The starting design is a nanobody with this sequence: QVQLVQSGGGLVQAGGSLRLSCAASVRITSIIMMGWYRQAPGKQRELVADITNDGIPIYADSGKGRFTISRDNAKNTVYLQMNRLKPEDTAVYYCHALYKGGRLSDAWGQGTQVTVSS

It sits against a largely helical face of its target, a dinitrogenase iron-molybdenum cofactor biosynthesis domain-containing protein: MRIAISCEGKTLESNVDPRFGRCAHLLIVEAEAPDKINLVKVIDNPNVNVGGGAGISTAQLAANENVEAIITGNIGPRAFGVMQQLNIKVYRATGKAIDAIKQLLEGKLEEITIPGPMWKWR

All structures and binding effects described here are computed, not measured. Residues are numbered sequentially along each chain, not by an antibody scheme.

The target's R78 forms a salt bridge with the binder's D50 and a hydrogen bond with its Y37, while binder M33, L47 and I58 pack around it. In CDR1, I32 rests on target Q85 and L86. In CDR3, L98 lies against target I56, Q60 and V82, and the binder's R103 and L104 cover target N64 and Q60. Framework residues Q44 and R45 hydrogen-bond to the target's loop at G51 and G52.

Each trial mutates the parent sequence, meaning the best design so far.

## Trial 1: D54W

Does D54W impair binding to the target?

Result: Yes, predicted binding is severely impaired. In CDR2, D54 only grazes target Q85, and with tryptophan there the binder has no reliable pose. So slight an original contact does not explain the loss.

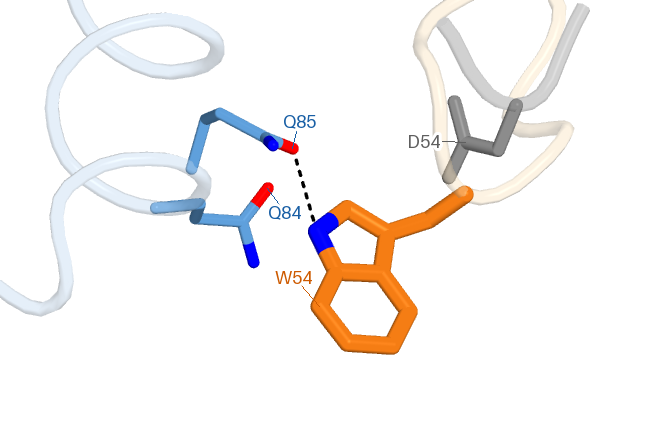
D54W near target Q84 and Q85, with the old side chain gray, the new one orange and target residues blue. Only one of the repeated predictions is pictured each time, with dashes for its possible hydrogen bonds; the description keeps to bonds found in a majority of the models.

## Trial 2: I58Y

Does I58Y render the binder less effective?

Result: No; it is predicted to be about equally effective. The CDR2 tyrosine keeps the packing on target R78 and adds M118, but binder M33 and Y37 lose their contacts with R78, perhaps cancelling the gain. The mutation is not kept.

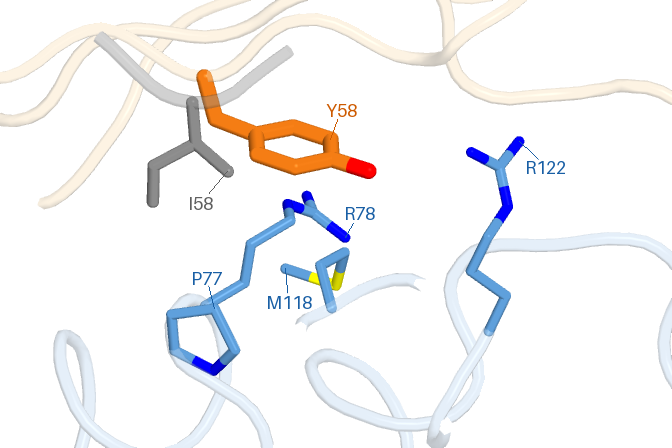
I58Y with target P77, R78, M118 and R122.

## Trial 3: Y59F, L98A, D106Y

Do Y59F, L98A and D106Y leave binding unchanged?

Result: No, predicted binding goes down sharply, and the pose becomes uncertain. Binder Y59 and D106 only brush target M118 and Q60, respectively, whereas L98 packs against target I56, Q60 and V82. Shortening that leucine may leave a gap, though its effect is not isolated.

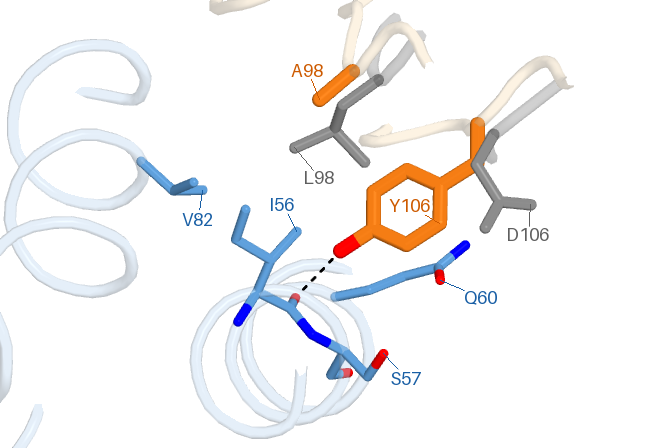
D106Y and L98A with target I56, S57, Q60 and V82.

## Trial 4: I32P, N53V

Do I32P and N53V impair binding?

Result: Yes, modelled binding is greatly impaired, with no convincing pose. Proline may distort CDR1 where it meets target Q85 and L86, and valine cannot make the asparagine's side-chain hydrogen bond to Q85. Either could be responsible.

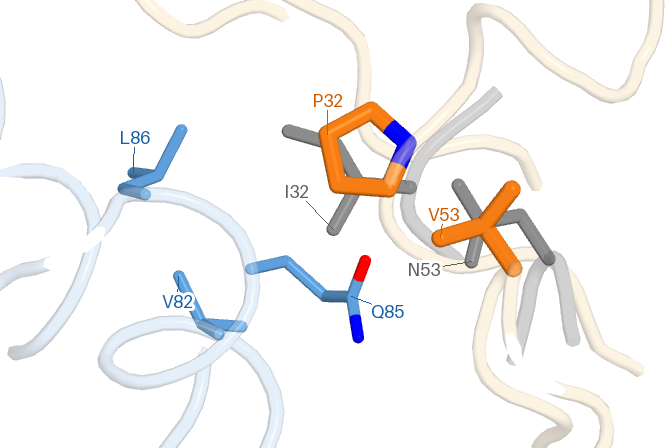
I32P and N53V with target V82, Q85 and L86.

## Trial 5: I32F, I58W, D106Q

Do I32F, I58W and D106Q render the binder less effective?

Result: No, it is predicted to be more effective, and this becomes the parent sequence. F32 stays on target Q85 and L86, W58 reaches target M118 as well as R78, and Q106 turns a marginal contact into hydrogen bonds with target S57 and Q60. Together these seem to outweigh binder L98 losing its contact with Q60.

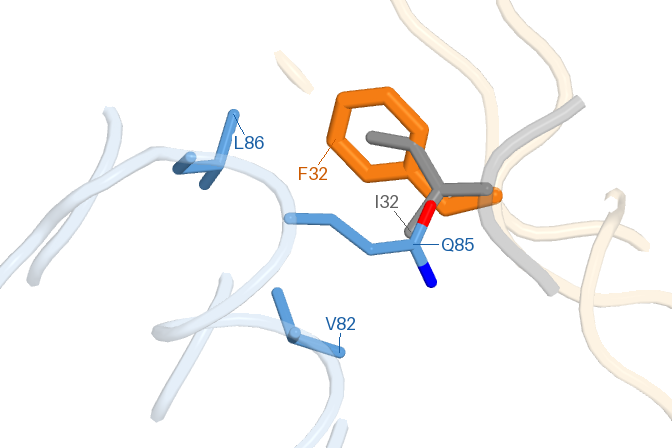
I32F with target V82, Q85 and L86.

## Trial 6: D54W

Does D54W leave binding unchanged in this parent sequence?

Result: No, computed binding goes down. D54 has no lasting contact with the target, while W54 packs against target Q85. That added contact does not account for the decline.

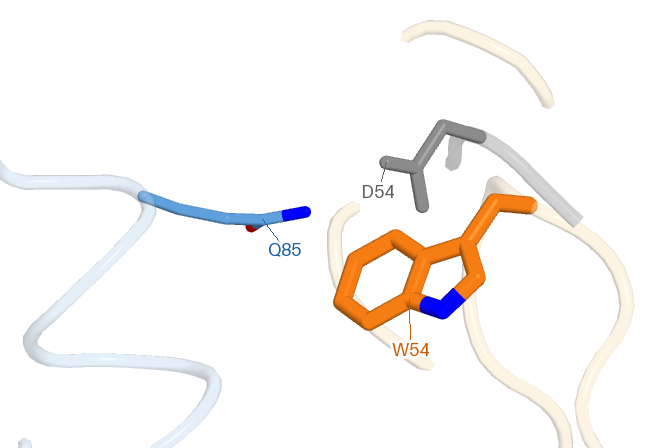
D54W beside target Q85.

## Trial 7: D50Q

Does D50Q impair binding?

Result: Yes, predicted binding is badly impaired, and the binder cannot be placed with confidence. D50 in CDR2 pairs its negative charge with target R78. Glutamine is longer and neutral, so losing the salt bridge is the likely cause.

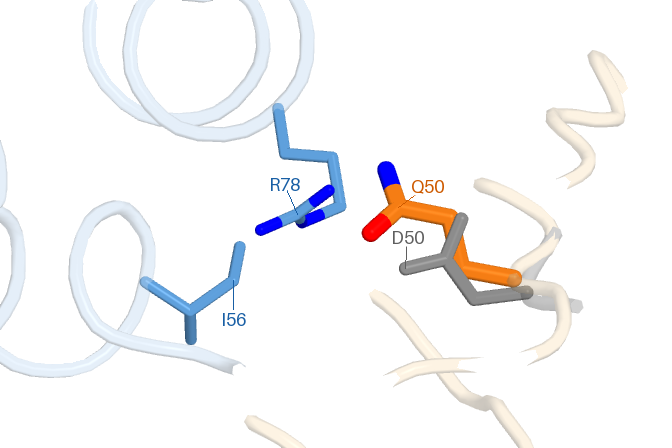
D50Q with target I56 and R78.

## Trial 8: P57I

Does P57I render the binder less effective?

Result: No; it is modelled as about equally effective. Neither proline nor isoleucine at this CDR2 position touches the target consistently, and the parent sequence stays as it is.

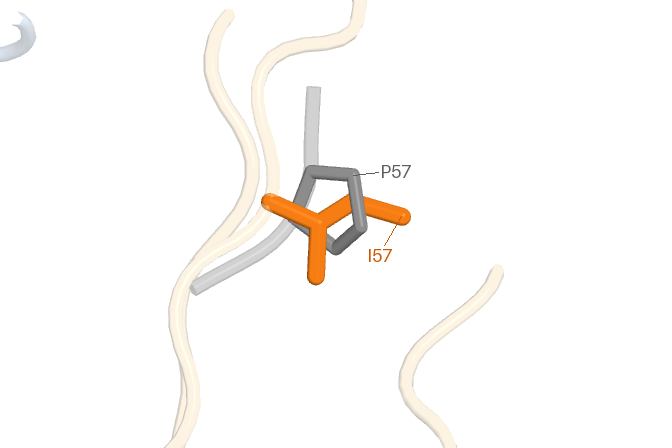
P57I, with the old binder laid onto the new pose and no target residue close enough to draw.

## Trial 9: L98W

Does L98W leave binding unchanged?

Result: No, predicted binding drops steeply, with no dependable pose. The leucine fits against the target's hydrophobic I56 and V82, where tryptophan is probably too bulky.

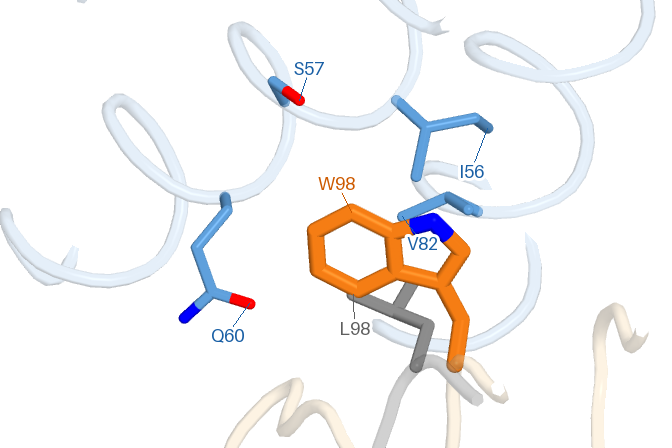
L98W with target I56, S57, Q60 and V82.

## Trial 10: Q106L

Does Q106L impair binding?

Result: Yes, computed binding is severely impaired. Leucine packs against target Q60 but cannot reproduce the glutamine's hydrogen bonds to S57 and Q60. This polar patch appears to need a hydrogen-bonding partner in CDR3.

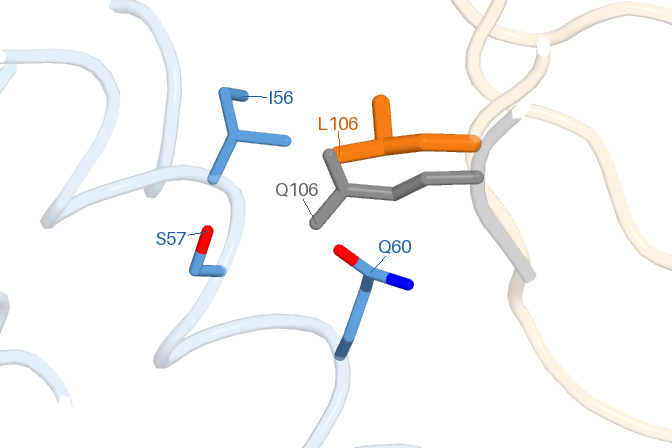
Q106L with target I56, S57 and Q60.

## Trial 11: L98Y

Does L98Y render the binder less effective?

Result: Yes, it is predicted to be far less effective, and no reliable pose emerges. Like tryptophan, tyrosine brings a large, rigid ring to the spot where leucine meets target I56 and V82, again suggesting limited room.

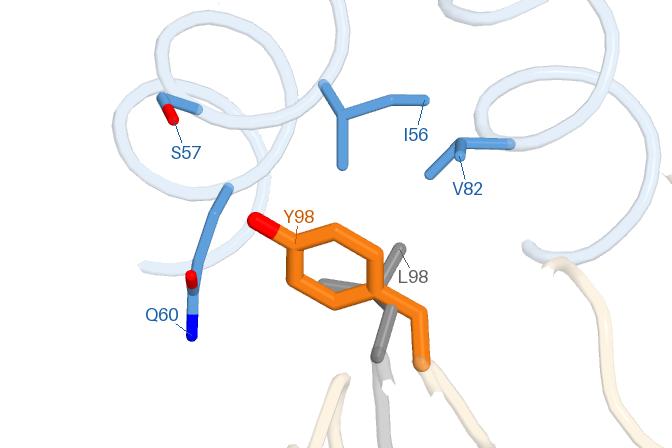
L98Y with target I56, S57, Q60 and V82.

## Trial 12: N53F, L98Y, R103K

Do N53F, L98Y and R103K leave binding unchanged?

Result: No, modelled binding falls heavily, and the pose is uncertain. In the parent sequence, N53 grazes target Q85, L98 meets target I56 and V82, and R103 rests on target N64. L98Y alone causes a large loss, so little can be learned about the other two mutations.

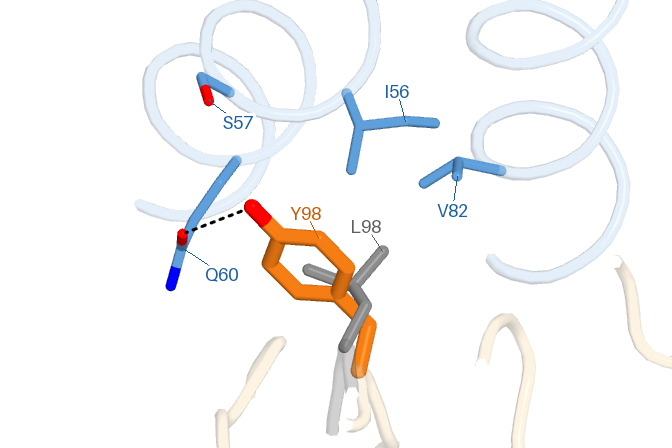
L98Y near target I56, S57, Q60 and V82.

## Trial 13: M33F, W58Y, Q106D

Do M33F, W58Y and Q106D impair binding?

Result: Yes, predicted binding is greatly impaired, with no trustworthy pose. Phenylalanine may crowd target I56, tyrosine offers target R78 and M118 less surface than tryptophan, and aspartate may fall short of target S57 and Q60. These effects cannot be separated here.

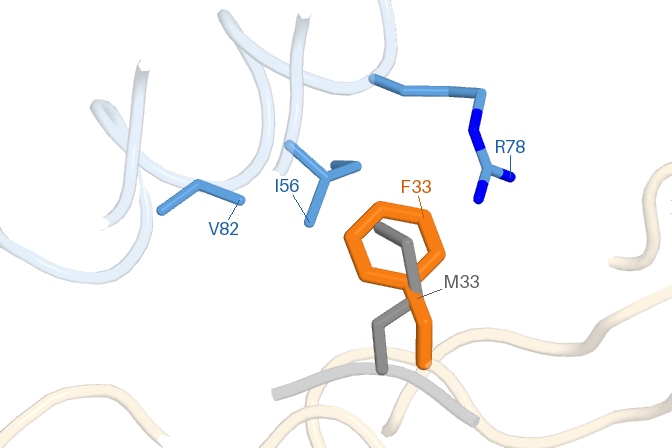
M33F with target I56, R78 and V82.

## Trial 14: L104D

Does L104D render the binder less effective?

Result: Yes, it is computed to be far less effective and lacks a clear pose. L104 in CDR3 packs against target Q60, and its backbone hydrogen-bonds to Q60 and N64. Aspartate has the same backbone, so the loss probably comes from replacing a hydrophobic side chain with a charged one.

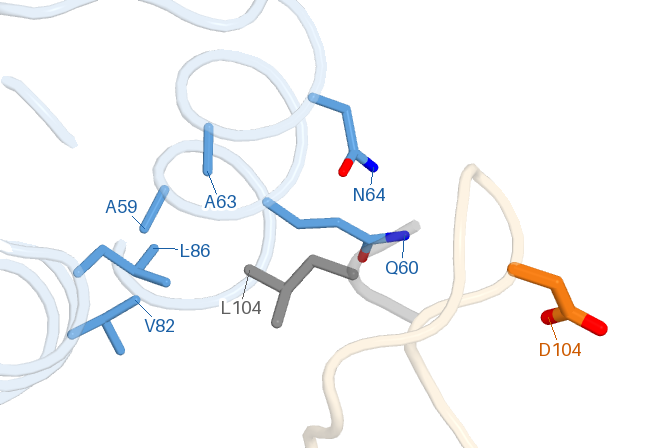
L104D laid onto the earlier design's pose, with target A59, Q60, A63, N64, V82 and L86.

## Trial 15: M33L, S105T

Do M33L and S105T leave binding unchanged?

Result: No, predicted binding goes up, and both mutations join the parent sequence. L33 in CDR1 keeps the methionine's contact with target I56 and adds R78, while T105, like the serine, only brushes target Q60. The leucine makes the visible difference in contacts, but either mutation could supply the gain.

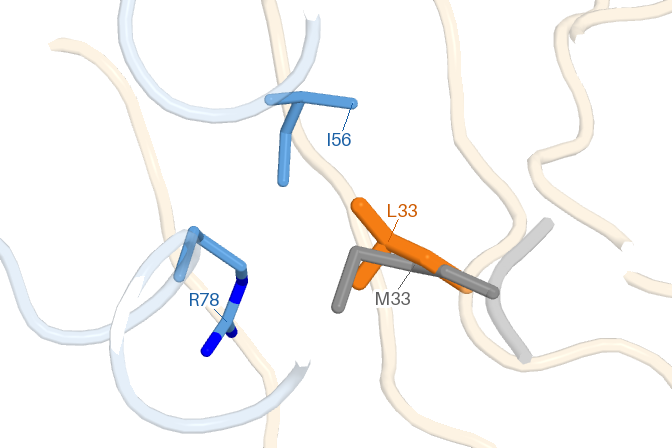
M33L with target I56 and R78.

## Trial 16: T105A

Does T105A impair binding?

Result: Yes, modelled binding is severely impaired. Both residues merely graze target Q60, so the contacts do not explain it. Threonine may help shape CDR3 between its interface residues L104 and Q106.

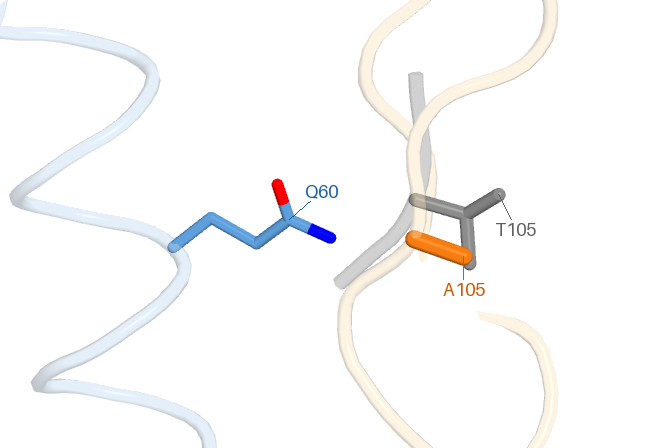
T105A beside target Q60.

## Trial 17: P57I

Does P57I render the current parent sequence less effective?

Result: No, it is predicted to be more effective, and the mutation is kept. Position 57 only trades a faint contact with target R78 for one with M118. Elsewhere, binder W58 gains packing on target M118 and R122, and binder L47 forms a backbone hydrogen bond with target G51. The benefit, absent in trial 8, therefore seems indirect.

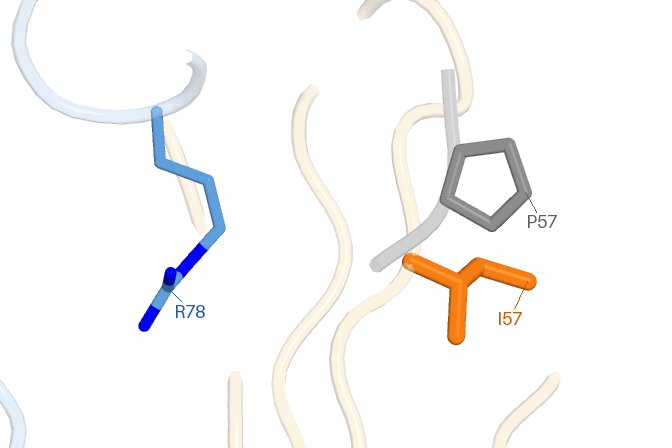
P57I near target R78.

## Trial 18: K100R

Does K100R leave binding unchanged?

Result: No, computed binding goes down. Lysine and arginine at this CDR3 position are both positive and both rest on target L86, so the contacts leave the difference unexplained.

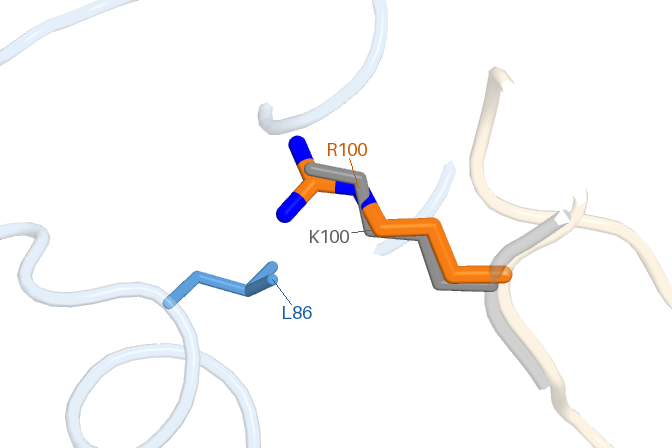
K100R beside target L86.

## Trial 19: D54W

Does D54W impair binding in the present parent sequence?

Result: No, it improves predicted binding and is kept. D54 makes no consistent contact, whereas W54 lies across target G81, V82 and Q85, although binder N53 loses its hydrogen bond to Q85. Glycine leaves room on a helix for a broad ring. Since D54W does harm in trials 1 and 6, the intervening M33L, S105T and P57I may position CDR2 to use that room.

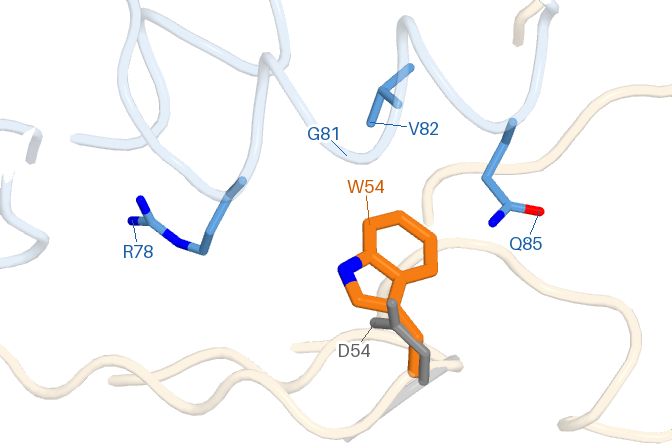
D54W with target R78, G81, V82 and Q85.

## What does this target want from a binder?

The best design carries I32F, M33L, D54W, P57I, I58W, S105T and D106Q. Its interface is modelled with confidence, and it is predicted to bind far better than the starting design.

Its sequence is: QVQLVQSGGGLVQAGGSLRLSCAASVRITSIFLMGWYRQAPGKQRELVADITNWGIIWYADSGKGRFTISRDNAKNTVYLQMNRLKPEDTAVYYCHALYKGGRLTQAWGQGTQVTVSS

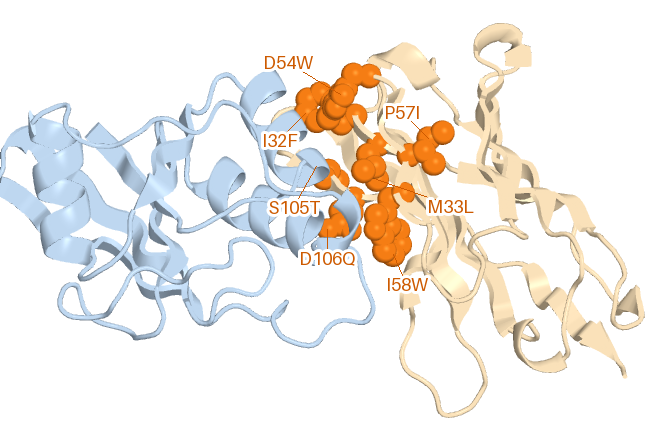
The final complex, with the target pale blue, the binder pale orange and side chains that differ from the start as orange spheres.

Around target R78, the predictions favor a negative charge at binder position 50, with packing from the binder's T52, I56 and W58. That tryptophan also reaches target M118 and R122. Against target I56 they favor medium-sized aliphatic side chains, here binder L33 and L98. Aromatic rings fit over target V82 and Q85, as with binder F32 and W54, although W54 helps only once the other mutations are present.

Along the target helix from S57 to N64, the predictions favor a CDR3 with hydrophobic L104, threonine at 105 and hydrogen-bonding Q106. They argue against neutralizing the binder's D50, placing large rings at 98, charging 104, trimming 105 to alanine, making 106 hydrophobic or exchanging K100 for arginine.